Designing a minibinder against serine acetyltransferase

The target is a bacterial serine acetyltransferase, or possibly one domain of it.

Target sequence: MMRYIKHIFRRILISQLYRKYVVGNQLVEKDIERTITMKNCTVGSDLLKDQFKHVMLYYPEFAFIFFWRADLPHYRWRYLFTRDFQTKIFMSTKIGGGLICHHPFATVINAKSIGENFQFRNSLTIGNKRNDNSLLPTIGSHVTVGANVVIIGNINIGDHVTIGAGSVVVKDVPSYSVVAGNPAKVIRNLDHE

The site lies mainly along the target's N-terminal helix, where a hydrophobic strip runs between basic side chains. The minibinder meets it with two helices.

Starting binder sequence: DDDDEDEERIQKQLRKIAAQMERFENELEDDDDDDDDNDDEDKRAEKVLDKFVKFEDEMKRRR

The two are predicted to dock like this:
Amino acid sequence: MMRYIKHIFRRILISQLYRKYVVGNQLVEKDIERTITMKNCTVGSDLLKDQFKHVMLYYPEFAFIFFWRADLPHYRWRYLFTRDFQTKIFMSTKIGGGLICHHPFATVINAKSIGENFQFRNSLTIGNKRNDNSLLPTIGSHVTVGANVVIIGNINIGDHVTIGAGSVVVKDVPSYSVVAGNPAKVIRNLDHE
Amino acid sequence: DDDDEDEERIQKQLRKIAAQMERFENELEDDDDDDDDNDDEDKRAEKVLDKFVKFEDEMKRRR
Repeated sequence: MMRYIKHIFRRILISQLYRKYVVGNQLVEKDIERTITMKNCTVGSDLLKDQFKHVMLYYPEFAFIFFWRADLPHYRWRYLFTRDFQTKIFMSTKIGGGLICHHPFATVINAKSIGENFQFRNSLTIGNKRNDNSLLPTIGSHVTVGANVVIIGNINIGDHVTIGAGSVVVKDVPSYSVVAGNPAKVIRNLDHE
Repeated sequence: DDDDEDEERIQKQLRKIAAQMERFENELEDDDDDDDDNDDEDKRAEKVLDKFVKFEDEMKRRR
């Protein structure tokens, strides 16, 4: 009985969150779509409302992104949908739709901007240089970041970049590349077109 | 005896709360297409949800 009631409780909350924060929000819509695709979800409906309900109920990493995206860090019932990952995405960081993360523990993200379809893992540091927020990274679209990566300074990372786990990125990275190491260097160029 | 009556009372309260929440959820599903009065619906939602919160807090204190 208690689990049944808690499940109804969460669904009522999700209906409220949908009306207030999802309807008309293109970034959240793209986040939902990306989560459905990347997690290979089976949702019995094509309605956005039903897709949002599914990802909020079953994917704590999505819920974490949602509460950041909706500017709800102190939402009373947040703990029913996600956990404290000890992770901070700065509210000043502009991030495109389709944001997805995996086990996003121990992460700090402070960037000038990040494009669409950014994907990251645990222990990521994206930050300024010399404690100066005029010296922040600009990151393109379709960038995938492995675990334990450091990205620091006023550098430009292009589109379609893969950053290998454990890398320290302190210089510009061209589009369509794989980089790795400390300091990170281009180790492969990706085919495109 | 007293324990049986308390358990039956607790189960009745849970069924009542569940029924209220089910009815409210059904109202939300039926009324999605033309809701211009979000503040009143939010206040109603908070009242319904608060009944369960108070019940859950009471159950935790009995332990």

At the outset, binder L14, A18, M21 and F24 on helix 1, together with L49, F52 and V53 on helix 2, cover a strip that includes target M2, I5, I8, F9, I12 and L13. Acidic binder residues pair with target K6, R11, R19 and K20 along its edges.

All structures here are computed, and every verdict on binding comes from a predicted score for the interface, not a measurement. Each mutant is made from and compared with the template, meaning the best design so far.

1. What follows from E to G at position 25, in binder helix 1? Prediction: The mutant ranks lower than the template. Binder E25 lies against target R11 and forms a salt bridge with it, whereas the glycine mutant cannot be placed reliably. Glycine offers no charge and tends to loosen helices, and either effect could explain the loss.

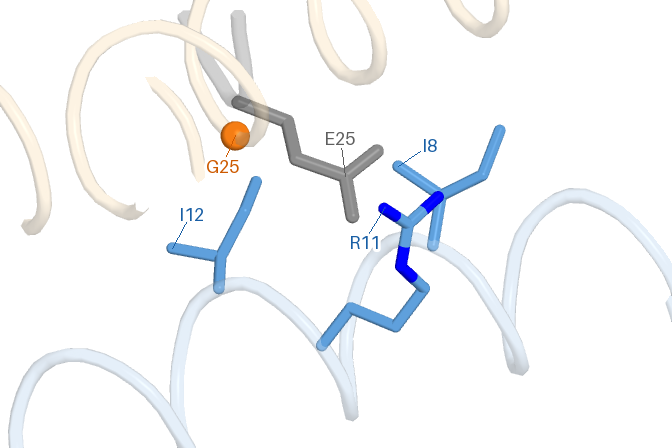
E to G at position 25 beside target I8, R11 and I12, with the old side chain gray, the new one orange and target residues blue. Throughout, dashed lines are the polar contacts of just the one model drawn; the description keeps to bonds found in a majority of the models.

2. How do E to L at position 46 and F to Y at position 55, both in helix 2, fare together? Prediction: The pair underperforms in silico. In the template, binder E46 grazes target R76 and binder F55 rests on target M2. The mutant's placement is uncertain, so the cost of removing an acid cannot be separated from that of adding a hydroxyl.

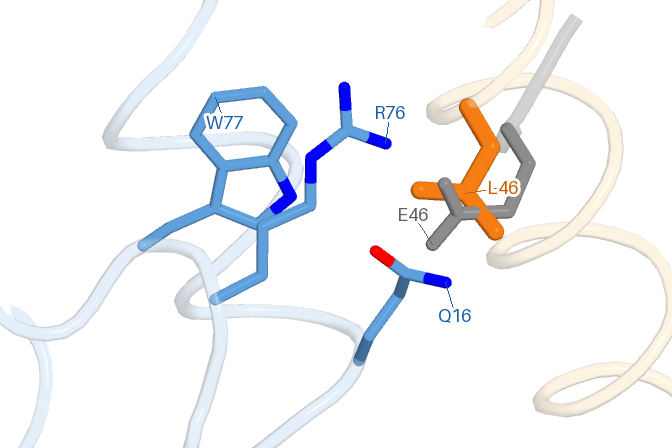
E to L at position 46, overlaid on the template's pose, with target Q16, R76 and W77.

3. What about L to T at position 14 with F to W at position 52, one in each helix? Prediction: Predicted affinity decreases. Binder L14 covers target M1, M2 and I5, while binder F52 sits against target M2, I5, K6 and F9. No dependable model of the mutant complex emerges. Threonine may supply too little hydrophobic surface, or tryptophan too much bulk.

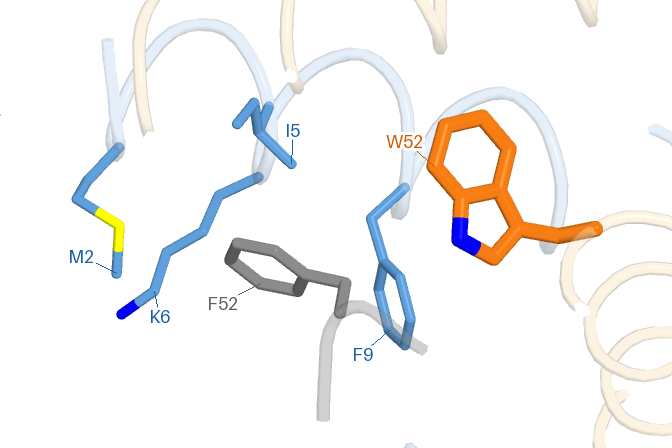
F to W at position 52, overlaid on the template's pose, with target M2, I5, K6 and F9.

4. What happens with L to Q at position 28 in helix 1 and E to K at position 56 in helix 2? Prediction: This mutant is inferior by the score. Binder L28 only brushes target I12 and S15, but binder E56 forms a salt bridge with target K6. Repulsion between lysines is a plausible cause, although the new contacts are unresolved and neither mutation is tested alone.

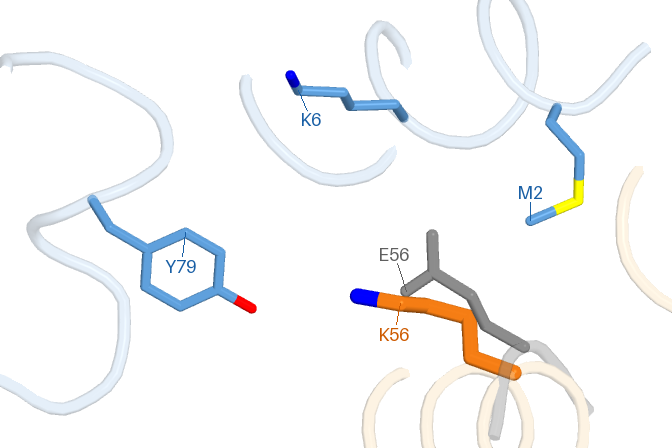
E to K at position 56, with target M2, K6 and Y79.

5. Does E to R at position 29, in helix 1, make a difference? Prediction: It is predicted to be tolerated, ranking about level with the template, which stays. Binder E29 forms salt bridges with target K49 and K53, and arginine instead puts a positive charge near target K53. The contacts do not explain the even result; perhaps these peripheral pairs contribute little.

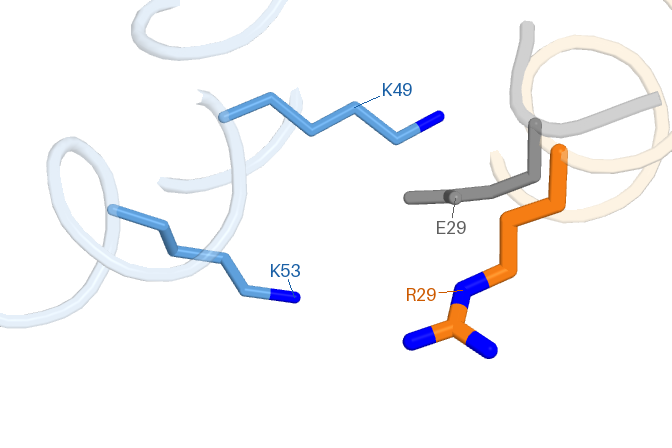
E to R at position 29, with target K49 and K53.

6. Where does E to W at position 22, combined with L to A at position 49, leave the design? Prediction: It ranks lower. Binder E22, in helix 1, hydrogen-bonds to target Y4 and leans on Y4 and I8. Binder L49, in helix 2, covers target F9, I12 and L13. The mutant has no trustworthy pose. Alanine could leave the strip underfilled, but the lost hydrogen bond may also matter.

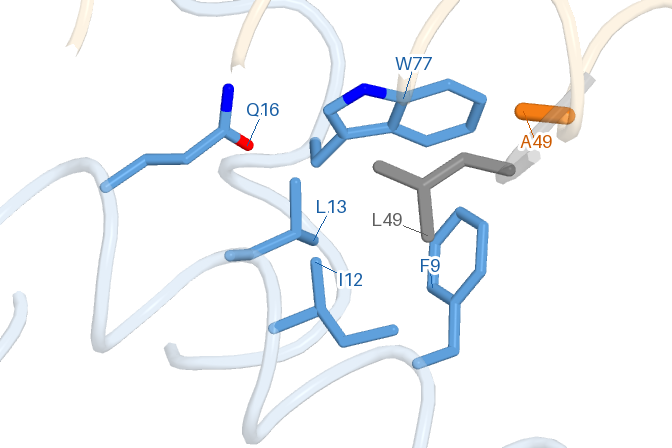
L to A at position 49, overlaid on the template's pose, with target F9, I12, L13, Q16 and W77.

7. What is the effect of E to K at position 22 plus N to R at position 38? Prediction: The combination is predicted to be damaging. It replaces binder E22, hydrogen-bonded to target Y4, and binder N38 in helix 2, hydrogen-bonded to target R19. Added positive charge probably suits this basic surface poorly, though the mutant's geometry is too uncertain to confirm that.

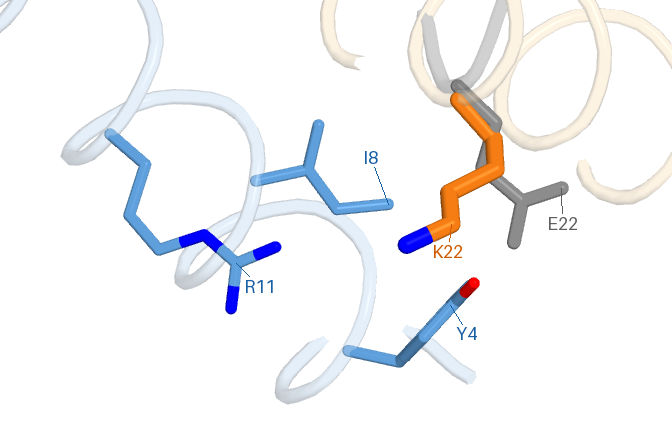
E to K at position 22, with target Y4, I8 and R11.

8. How does E to Y at position 46 do alone? Prediction: It underperforms in silico. Binder E46 makes only marginal contact with target R76, and the tyrosine mutant settles into no clear arrangement, so contacts explain little. Both this mutant and the one carrying leucine here lose an acid near target R76, which suggests that the charge is useful.

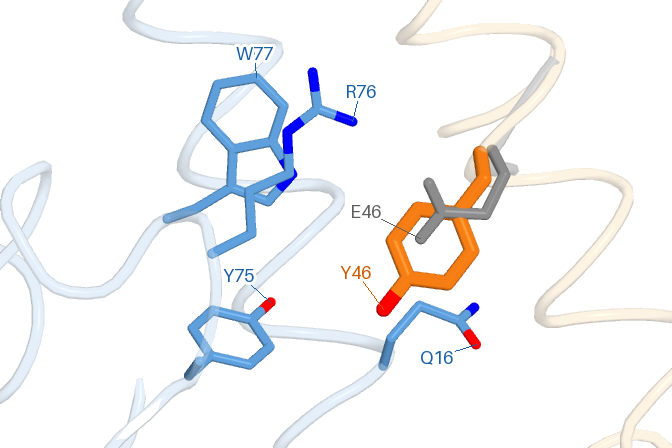
E to Y at position 46, with target Q16, Y75, R76 and W77.

9. What comes of A to F at position 45, in helix 2? Prediction: The ranking is about unchanged, and the template is kept. Binder A45 scarcely reaches target I12 and Q16, while phenylalanine presses against both, plus F9 and L13. Elsewhere, binder E46 gains a hydrogen bond to target W77, but binder M21 loses target I5 and binder E41 its salt bridge to target R19. Such gains and losses may cancel.

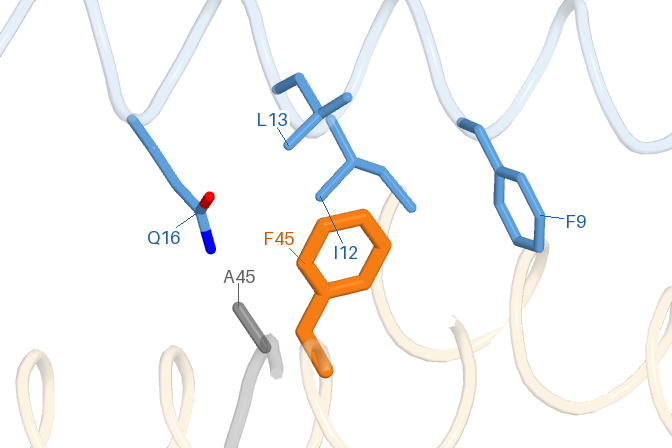
A to F at position 45, with target F9, I12, L13 and Q16.

10. What if helix 1 takes both L to M at position 14 and E to K at position 25? Prediction: Predicted affinity decreases. Binder L14 contacts target M1, M2 and I5, and binder E25 pairs with target R11. Their replacements cannot be located with confidence. Lysine, like glycine earlier, cannot keep that salt bridge, although methionine may share the blame.

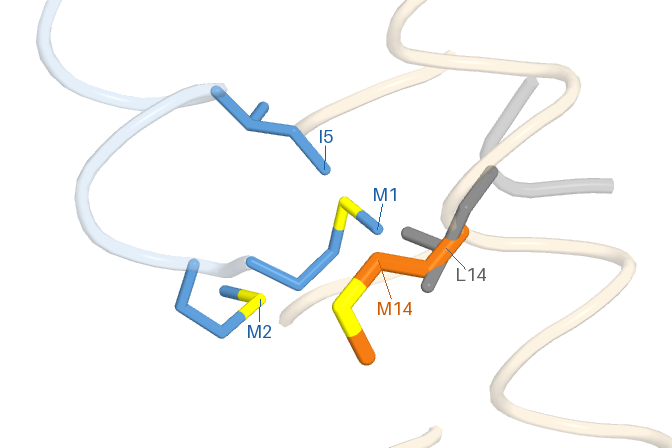
L to M at position 14, with target M1, M2 and I5.

11. How does the design respond to I to K at position 17, in helix 1? Prediction: The mutant is inferior by the score. Binder I17 only skims target I5, and the lysine's contacts are unknown, leaving the cause unclear. A charge may be unwelcome beside the hydrophobic strip, or isoleucine may support the binder's own fold.

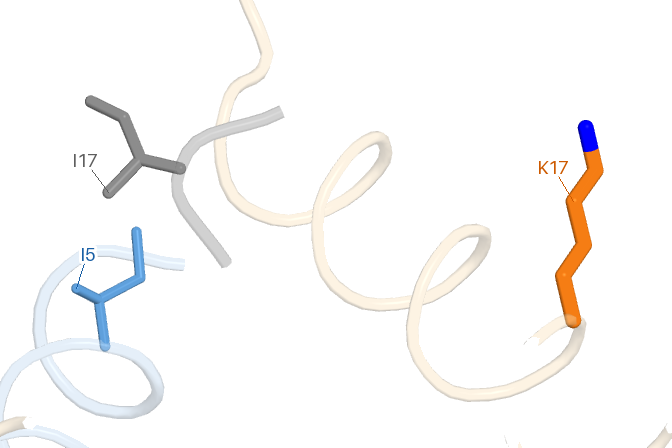
I to K at position 17, overlaid on the template's pose, with target I5.

12. What does L to R at position 49 do? Prediction: Arginine is predicted to be damaging. Binder L49 nestles against target F9, I12 and L13, and no convincing complex is found for the mutant. Burying a charge among those nonpolar side chains is probably costly.

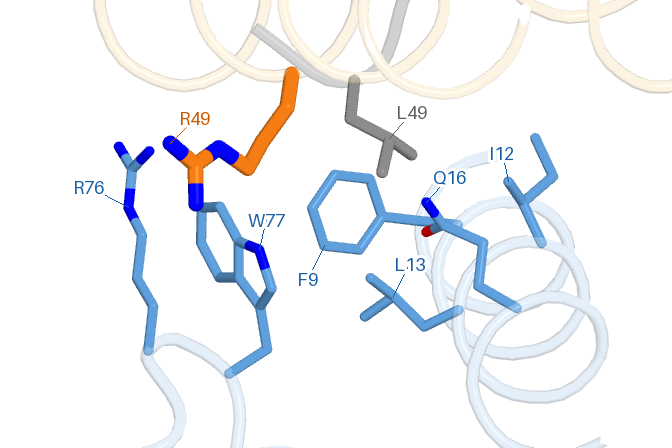
L to R at position 49, overlaid on the template's pose, with target F9, I12, L13, Q16, R76 and W77.

13. What does L to W at position 49 do? Prediction: The mutant ranks far higher and becomes the template. Where leucine meets target F9, I12 and L13, tryptophan keeps F9 and reaches target K6, W77 and L80. Its broad ring seems to bridge the N-terminal helix and the patch around target W77. Contacts nearby shift too: binder A45 gains target F9 and binder E46 gains target W77, while binder F52 and V53 lose target F9.

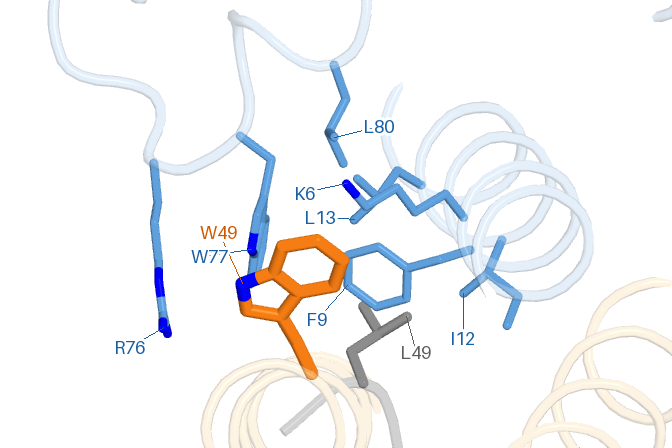
L to W at position 49, with target K6, F9, I12, L13, R76, W77 and L80.

14. How do E to L at position 22 and E to Q at position 25 fare in helix 1? Prediction: Together they underperform in silico by a wide margin. In the template, binder E22 hydrogen-bonds to target Y4 and binder E25 forms a salt bridge with target R11. The mutant's pose is undetermined, but leucine cannot make that hydrogen bond and glutamine lacks the charge. At least one of these acids appears important.

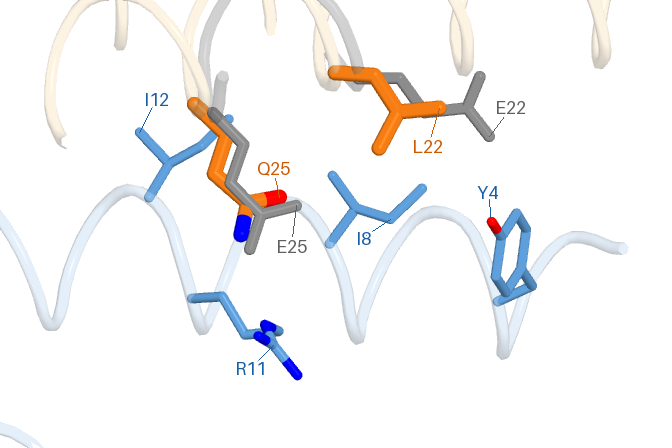
E to Q at position 25 and E to L at position 22, with target Y4, I8, R11 and I12.

15. What results from D to V at position 33, in the loop, and N to D at position 38, in helix 2? Prediction: Predicted affinity increases, and both mutations are carried forward. Binder N38 has only a glancing contact with target R19 in this template, whereas aspartate forms a salt bridge with it and lies against target K20. Binder position 33 has no lasting target contact before or after. The new charge pair is the likelier cause, though it is not tested separately.

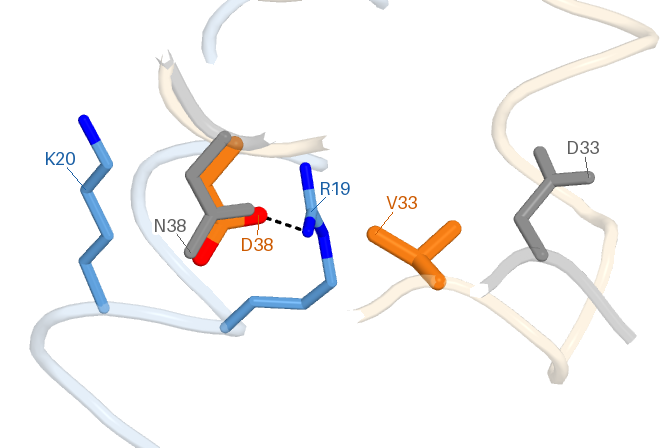
N to D at position 38 and D to V at position 33, with target R19 and K20.

16. What about E to I at position 41 with A to L at position 45, both in helix 2? Prediction: This mutant is superior by the score and becomes the template. Binder E41 has a salt bridge to target R19 and a backbone hydrogen bond to target Q16, which isoleucine trades for packing against Q16. Binder A45 touches just target F9, while leucine spans F9, I12 and L13. Fuller coverage here may outweigh the losses, including contacts of binder M21 and L28 with target I12, but the credit belongs to the pair.

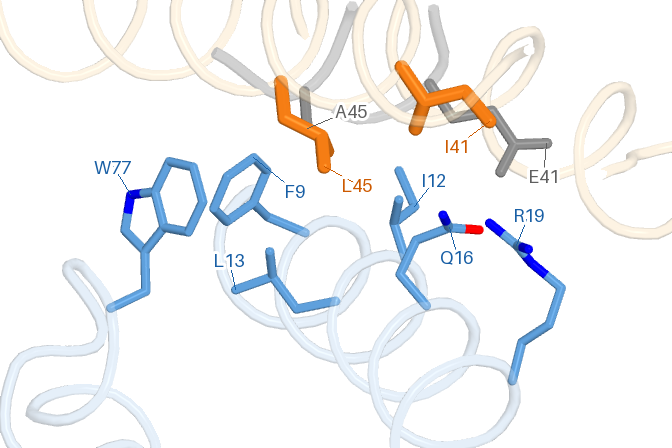
A to L at position 45 and E to I at position 41, with target F9, I12, L13, Q16, R19 and W77.

17. What follows from W to Y at position 49? Prediction: Predicted affinity decreases sharply, so tryptophan stays. Tyrosine keeps contact with target F9 and W77 and adds a hydrogen bond to target Y79, but no longer reaches K6 or L80. Binder E46 also loses target W77, and binder V48 loses target F9. The smaller, more polar ring probably fills this space less well.

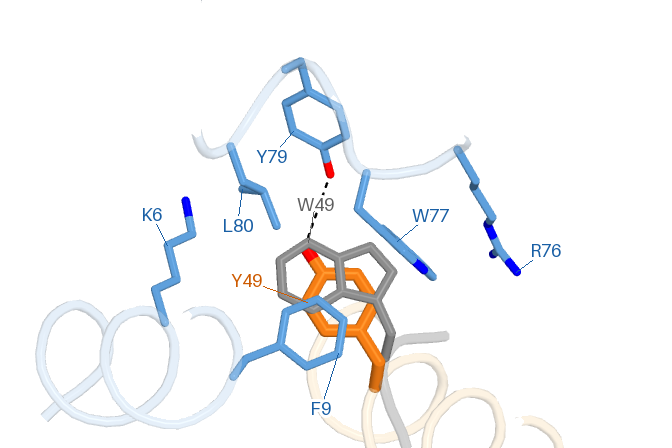
W to Y at position 49, with target K6, F9, R76, W77, Y79 and L80.

The best design overall is mutant 16, which ranks far higher than the start and has a confidently predicted interface. It carries D to V at position 33, N to D at position 38, E to I at position 41, A to L at position 45 and L to W at position 49.

Final binder sequence: DDDDEDEERIQKQLRKIAAQMERFENELEDDDVDDDDDDDIDKRLEKVWDKFVKFEDEMKRRR

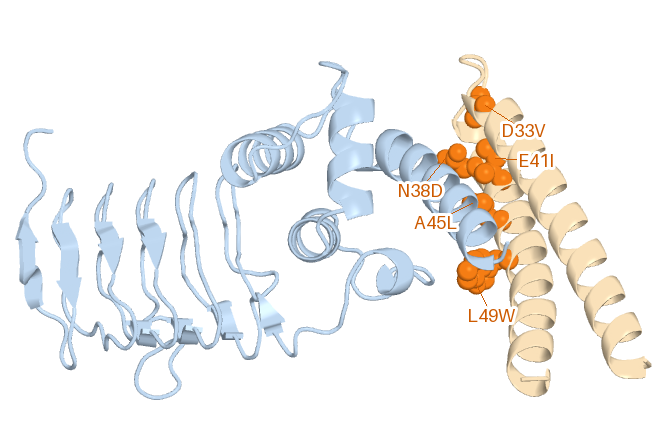
The whole final complex, with the target pale blue, the binder pale orange and side chains that differ from the start as orange spheres.

What does this target want from a binder? The predictions favor a hydrophobic center with acidic edges. The clearest preference is for tryptophan at binder position 49, reaching target K6, F9, W77 and L80. Binder L14, I17, A18, M21, F24, L45, V48 and F52 supply nonpolar cover for the strip. Leucine at position 45 is favored in company with isoleucine at 41, while phenylalanine at 45, tried in the starting design, brings no gain.

Around the edges, the models favor binder E22 at target Y4, and binder E25, D38, E46 and E56 opposite target R11, R19, R76 and K6 respectively. Support for positions 22, 38 and 56 comes only from paired mutations. The predictions argue against tyrosine or arginine in place of binder W49, lysine at position 17, and stripping away those acids or turning them basic. Only at peripheral position 29 is a charge reversal predicted to be tolerated.